The target is pyridoxamine 5-phosphate oxidase from Vibrionaceae.

Target sequence: MSQNLALLPPDEKQMIELDKQASYAVWQVKNGVAERGILLQQAQAQTEDSMREHFEHCVEKYSKIMGL

Starting antibody Fv, with heavy chain (HC) and light chain (LC) each numbered sequentially: VH: EVQLVESGAEVKKPGASVKVSCKASGYNFTFGYIHWVRQAPGQRLEWMGWINPLFDRTKYSQKFQDRVTITRDTSASTAYMELSSLRSEDTAIYYCARAQILYLFDDSGGVLFVTDYWGQGTLVTVSS VL: QSALTQPASVSGSPGQSITISCTGTSSDIGGSDDVSWFQQHPGKAPKLMLYDVSKRPSGVSSRFSGSKSGNTASLTISGLQAEDEADYYCSSSDSNGSDVFGGGTKLTVL

Co-folded model of the target and the binder:
């Protein structure tokens, strides 16, 4: 299923982009493209606590799925 | 443990409305979607709609969009489904279910809605 | 919104394998791997058996497997057991983000 992000509110788009960012970061670590440290670095780069909490949740979600 | 607990059974007359609640526990309620799905006696599962509780965003099935309203109260970790203008064919068990959304980066690049936990169901009986 | 097509019933003997089909369109099953299968025993809520076409959640037996080709997804249950007797539903999302369920298949174990 594809999602048309242009039809979503800006804050919902941001949460979706963070979810995708977490998915990509976990994939990079799993496949040896990046070191585990990028997961913490990207979480800490979030300026809002709610966005950091969401990113951290997504990292945990994808880590379980991908076996990291 | 993730749990979804629905409100008790209801008996309604044609033309009335019903509001079913779905209280979530064991996870952050705003991290996932809540679907509403009904099942008339001996019939198939029928999707009614979903809500993203974080943003209060909804999507309704075309069949129900004129009569269904899905809402939530994030402070109570509870979703609600209200169905108006009830008819006898609305007699069914109404389920809430949680879906996690996954954005896969692999070769497919797919988006998944994984419906992993269901409430116990709420029987709504519409009788004249 | 359209429904996914499943056979009304399937039967098999203990120890056999059976396959339940789920046919949609390019807008749902053909368009993505967002395909799930649910088992429902009488009087119970559905239980997720497979997601992403073929992935099993924790606690689901490896006797349950899934595949997809074109617009058709398939659930295969090997080594049939009496407790597998239930209704089985497939689901997918369509291109608009709506959920679509199949009509259900009653599995009888003889």
């Amino acid at each position: 299923m594809s999602q048309n992000l242009a039809l979503l509110p800006p804050d919902e788009k941001q949460m979706i982009e963070l979810d995708k960012q977490a998915s990509y970061a976990v994939w990079q670590v799993k496949n040896g493209v990046a070191e585990r440290g990028i997961l913490l670095q990207q979480a800490q780069a979030q300026t809002e606590d709610s966005m950091r909490e969401h990113f951290e949740h997504c990292v945990e979600k994808y880590s379980k799925i991908m076996g990291l | 443990e993730v749990q979804l607990v629905e409100s008790g059974a209801e008996v309604k007359k044609p033309g009335a409305s019903v509001k079913v609640s779905c209280k979530a526990s064991g996870y952050n309620f705003t991290f996932g979607y809540i679907h509403w799905v009904r099942q008339a006696p001996g019939q198939r599962l029928e999707w009614m709609g979903w809500i993203n509780p974080l943003f209060d965003r909804t999507k309704y099935s075309q069949k129900f969009q004129d009569r269904v309203t899905i809402t939530r109260d994030t402070s109570a970790s509870t979703a609600y489904m209200e169905l108006s203008s009830l008819r006898s064919e609305d007699t069914a068990i109404y389920y809430c279910a949680r879906a996690q959304i996954l954005y896969l980066f692999d070769d497919s690049g797919g988006v998944l809605f994984v419906t992993d936990y269901w409430g116990q169901g709420t029987l709504v009986t519409v009788s004249s | 919104q359209s429904a996914l097509t499943q056979p009304a019933s399937v039967s098999g003997s203990p120890g056999q394998s059976i396959t339940i089909s789920c046919t949609g369109t390019s807008s749902d099953i053909g368009g993505s791997d967002d395909v799930s299968w649910f088992q429902q025993h009488p009087g119970k809520a559905p239980k997720l058996m497979l997601y992403d076409v073929s992935k099993r959640p924790s606690g689901v037996s490896s006797r349950f497997s899934g595949s997809k080709s074109g617009n058709t997804a398939s659930l295969t249950i090997s080594g049939l057991q009496a407790e597998d007797e239930a209704d089985y539903y497939c689901s997918s999302s369509d291109s608009n983000g709506s959920d679509v369920f199949g009509g259900g298949t009653k599995l009888t174990v003889l």

Nothing here was measured: all structures and effects on binding are a model's predictions.

The first variant combines HC Y103H and LC S93T. HC Y103 lies against target I16, D19 and K20, with backbone hydrogen bonds to S23 and Y62, while LC S93 touches target M1. The pair is predicted to impair binding. The histidine keeps those contacts and hydrogen bonds to target D19, and the threonine bonds to the target S2 backbone, but HC L102 loses target I65. The added bonds may not repay poorer nonpolar packing.

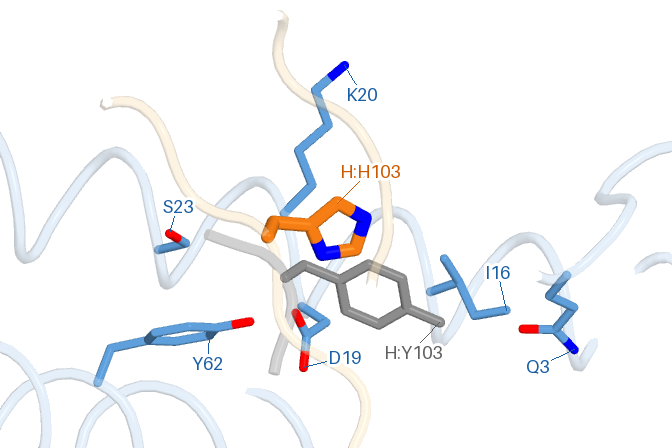
HC Y103H near target I16, D19 and K20, with the old side chain gray, the new one orange and target residues blue. Only one of the repeated predictions is pictured each time, with dashes for its possible hydrogen bonds; only those that persist from model to model count as bonds in the text.

Again from the starting design, HC N52K and HC F55Y alter CDR-H2, where N52 grazes target E12 and F55 rests on target D11, E12 and M15. Predicted binding is improved, and this becomes the current lead. The pose shifts: HC K52 forms a salt bridge with target E12, HC Y55 touches only E12, and HC R57 leaves target P9. Charge pairing may help, though neither substitution is tested alone.

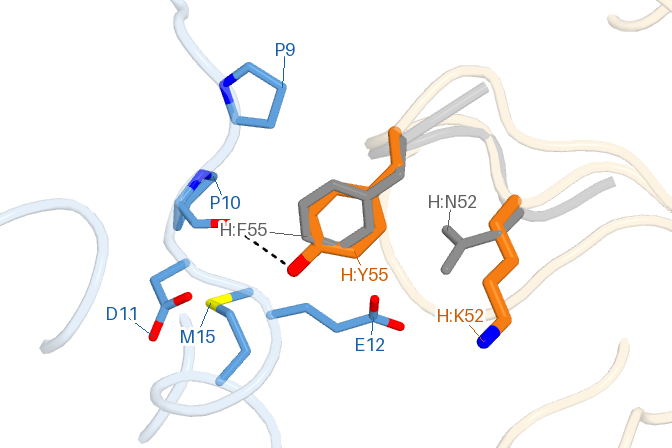
HC N52K and F55Y near target D11, E12 and M15, with the old binder laid onto the new pose.

HC L54R replaces a leucine that brushes target M15, and LC S95D a serine with no steady contact. Predicted binding is essentially unchanged, so neither is kept. The arginine meets target M15 and pairs with D11, while the aspartate reaches target M1. The cost of stripping water from these charges may offset the new contacts.

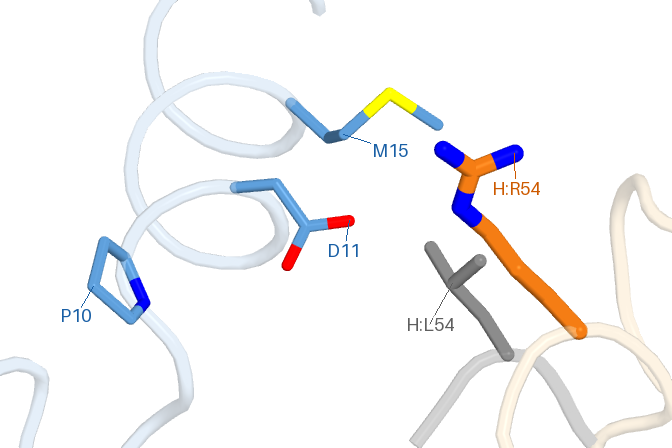
HC L54R beside target P10, D11 and M15.

HC L54I changes the same leucine near target M15, alongside HC F105W in CDR-H3, where the phenylalanine leans on target Y24. The variant is predicted to diminish binding and is dropped. The isoleucine stays marginal, and the tryptophan reaches target W27 as well as Y24. These contacts do not explain the decline.

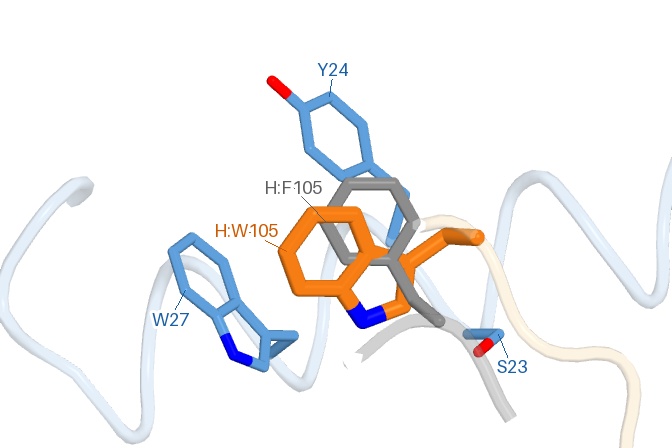
HC F105W beside target S23, Y24 and W27.

HC Y55I removes a ring lying against target E12, and HC D106N neutralizes a residue skimming target W27. Together they are predicted to destabilize the complex, and the current lead stands. The isoleucine still meets E12, but the asparagine has no lasting contact. Losing either the ring or the charge could be responsible.

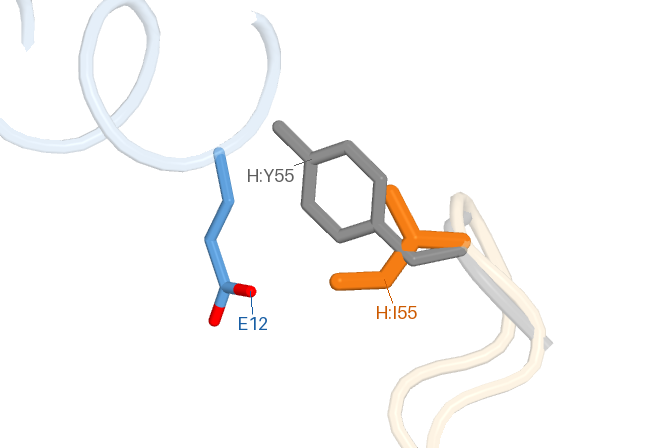
HC Y55I at target E12, with the old binder laid onto the new pose.

HC L102F and HC Y103D change neighbors in CDR-H3. L102 sits against target K61, Y62 and I65, and Y103 against target I16, D19 and K20. The pair is predicted to be severely damaging, and the model cannot place the antibody reliably. A plausible cause is exchanging a broad ring for a short acid beside target D19, although the two effects are not separated.

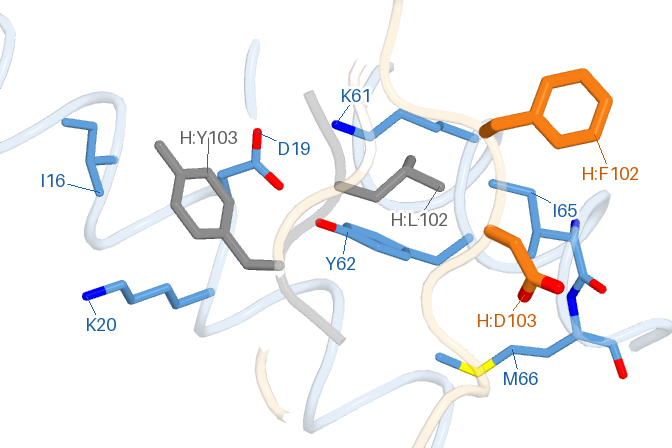
HC L102F and Y103D near target I16, D19, Y62 and I65, with the variant laid onto the earlier design's pose.

HC L102F is next paired with HC N28I in CDR-H1. The leucine contacts target K61, Y62 and I65, while the asparagine only grazes target E53. This variant is predicted to boost binding and becomes the current lead. HC F102 keeps the same partners, HC I28 has no steady contact, and HC Q100 loses target K61. The ring may fill this largely nonpolar patch better, but N28I could also contribute. The result points to Y103D as the likelier problem in the previous variant.

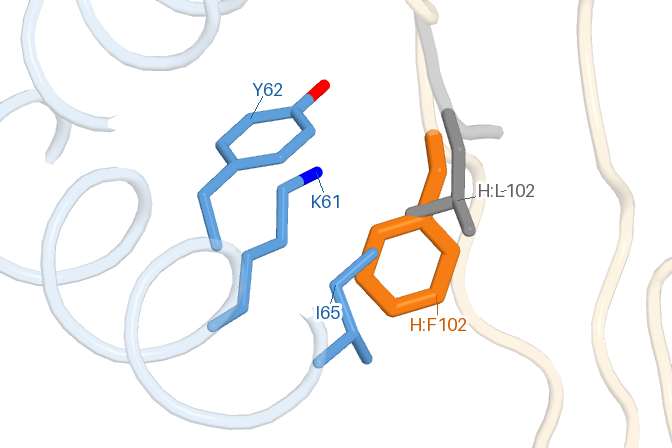
HC L102F beside target K61, Y62 and I65.

HC Y55F and HC Y103I replace two tyrosines. Y55 touches target E12, and Y103 now hydrogen bonds to target Q3 besides covering I16, D19 and K20. Predicted binding is sharply reduced. The phenylalanine adds target D11, while the isoleucine loses the Q3 bond but retains the other contacts. A branched side chain probably covers this helix less well than a flat ring, though Y55F may share the blame.

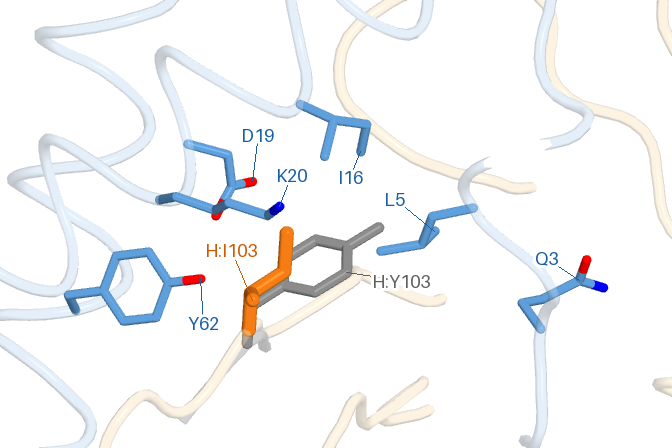
HC Y103I among target Q3, I16, D19 and K20.

HC I101L alters a residue with a backbone hydrogen bond to target K61, and HC F113L one in faint contact with target M1. They are predicted to impair binding greatly. No dependable pose emerges, so contacts offer no explanation. Either side chain might support the shape of CDR-H3.

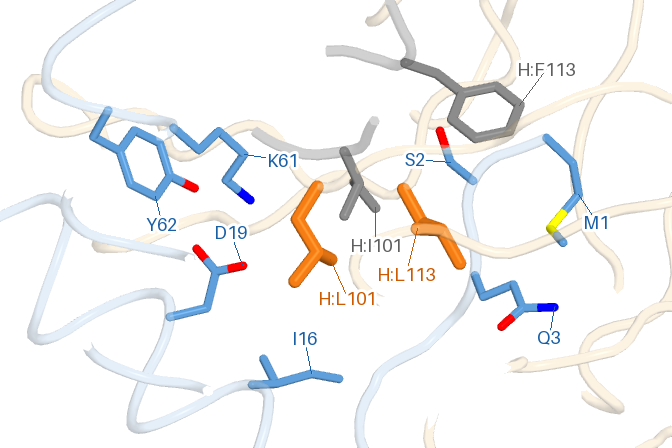
HC I101L and F113L with target M1, K61 and Y62.

HC L54R returns with HC D106E, at positions that lightly touch target M15 and W27, respectively. The combination is predicted to destabilize the complex severely, leaving its arrangement uncertain. Since L54R was tolerated in an earlier background, suspicion falls on the longer acid at HC 106.

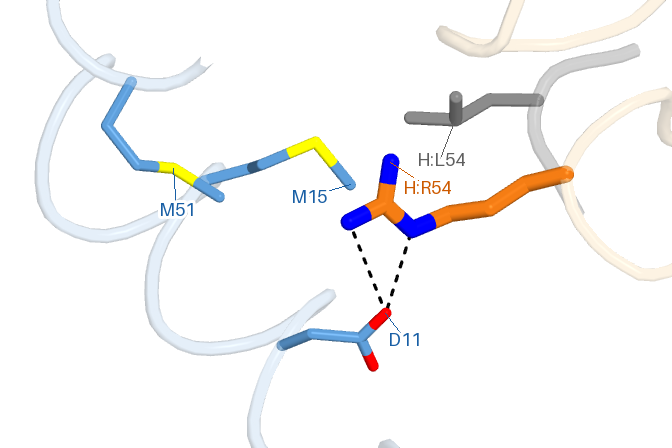
HC L54R with target D11, M15 and M51.

HC Y55D replaces the ring against target E12, and LC Y51D a framework tyrosine without steady target contact. Predicted binding is greatly reduced, and the model settles on no clear pose. An acid facing target D11 and E12 would likely be repelled, and the framework substitution might also disturb nearby loops.

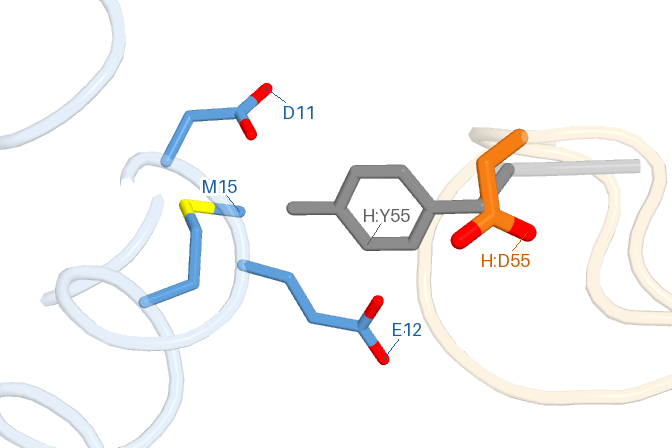
HC Y55D near target D11, E12 and M15, with the variant laid onto the earlier design's pose.

HC F31H is made alone, at a CDR-H1 ring resting against target E53 and H57. It is predicted to be advantageous and joins the current lead. The histidine gives up E53 but stays against H57 and now hydrogen bonds to it. A compact polar ring seems to suit this polar surface, supplying both packing and a directional bond.

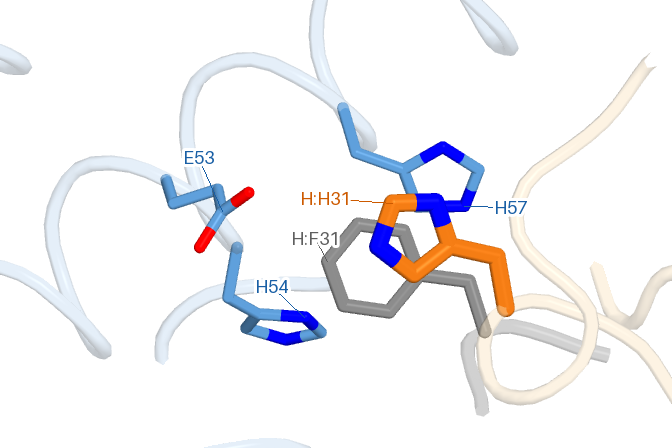
HC F31H beside target E53, H54 and H57.

HC R57K changes an arginine that now forms a salt bridge with target E12, and HC F102I the ring on target K61, Y62 and I65. The variant is predicted to diminish binding substantially. The lysine preserves the bridge, but the isoleucine loses Y62. HC F105 also trades target S23 for W27, and HC Y55 gains target P9. Lost aromatic packing against Y62 is a reasonable explanation, though R57K is not ruled out.

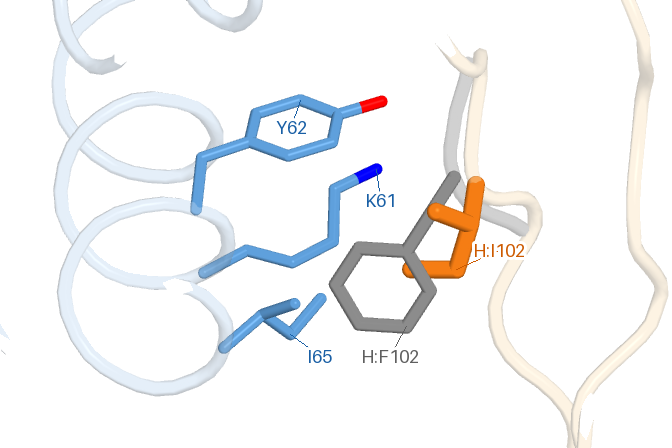
HC F102I beside target K61, Y62 and I65.

HC L54R is combined with HC F105V. The leucine skims target M15, and the phenylalanine lies along target K20, S23 and Y24. The pair is predicted to be tolerated without clear gain, so the current lead stays. The arginine rests on M15, HC Y55 gains target D11, and the valine contacts target S23, Y24 and W27. HC 105 apparently need not be aromatic, unless the arginine masks a loss.

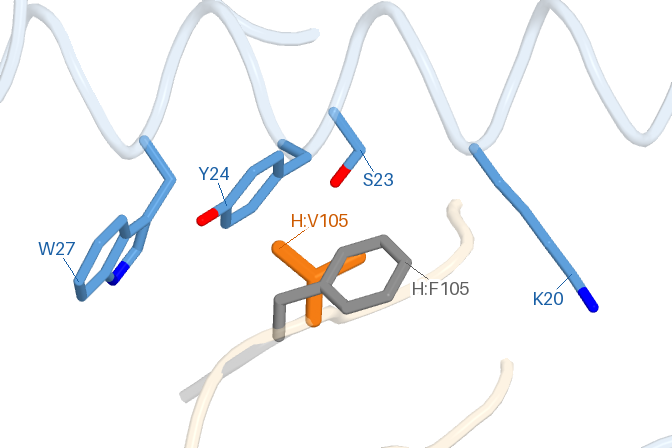
HC F105V among target K20, S23, Y24 and W27.

HC H31K replaces the histidine that touches and hydrogen bonds to target H57. This single substitution is predicted to be highly damaging, and no trustworthy pose results. Both phenylalanine and histidine supported a defined interface here, suggesting that a flexible, charged chain cannot stand in for a ring.

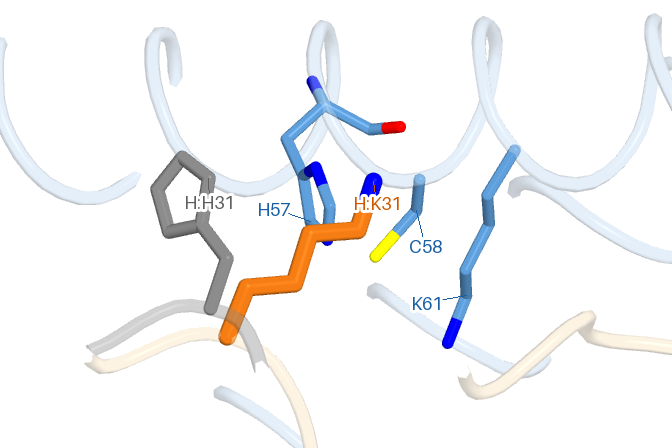
HC H31K near target H57, C58 and K61, with the variant laid onto the earlier design's pose.

HC K52N restores the original asparagine and comes with HC D106E. Neither old residue has a steady target contact in the current lead. Predicted binding is drastically reduced, with no reliable placement of the antibody, and direct contacts cannot account for it. Both variants containing D106E fare this way, perhaps through loop shape, but removing a positive charge from CDR-H2 may matter too.

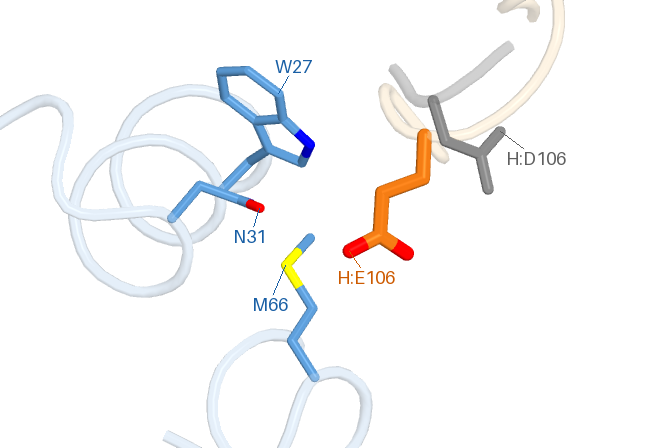
HC D106E with target W27, N31 and M66.

The best design carries HC N28I, F31H, N52K, F55Y and L102F with an unchanged LC, and is predicted to bind far better than the start.

Final sequences: VH: EVQLVESGAEVKKPGASVKVSCKASGYIFTHGYIHWVRQAPGQRLEWMGWIKPLYDRTKYSQKFQDRVTITRDTSASTAYMELSSLRSEDTAIYYCARAQIFYLFDDSGGVLFVTDYWGQGTLVTVSS VL: QSALTQPASVSGSPGQSITISCTGTSSDIGGSDDVSWFQQHPGKAPKLMLYDVSKRPSGVSSRFSGSKSGNTASLTISGLQAEDEADYYCSSSDSNGSDVFGGGTKLTVL

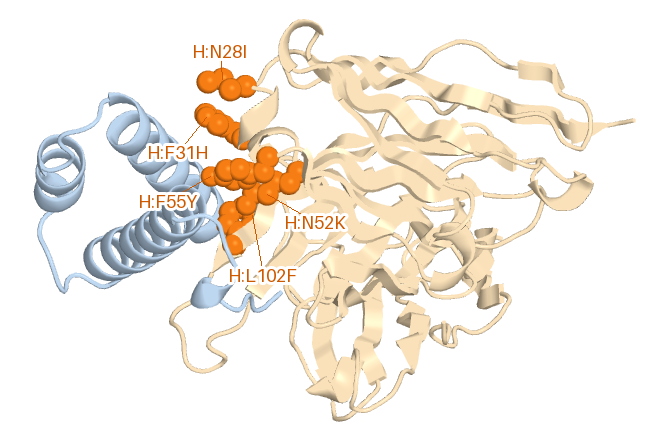
The final complex, with the target pale blue, the binder pale orange and side chains that differ from the start as orange spheres.

The predictions favor an interface carried by HC loops laying rings against the target's helices. In CDR-H3, that means tyrosine at HC 103 across target I16, D19 and K20, and phenylalanine at HC 102 against target K61, Y62 and I65. Backbone hydrogen bonds from HC I101 and Y103 accompany them, as does a nonpolar residue at HC 105 by target Y24. The clearest single preference is histidine at HC 31, facing target H57. Around acidic target E12, the favored set is HC Y55 for packing and HC R57 for a salt bridge, together with HC K52, which makes no steady contact in the final model.

The predictions argue against lysine at HC 31. With less certainty, because the substitutions came in pairs, they also disfavor replacing HC Y103, an acid at HC 55, isoleucine at HC 55 or 102, tryptophan at HC 105, and even conservative changes to HC I101, D106 or F113. Extra contacts alone, such as those made by arginine at HC 54, are no assurance of better predicted binding.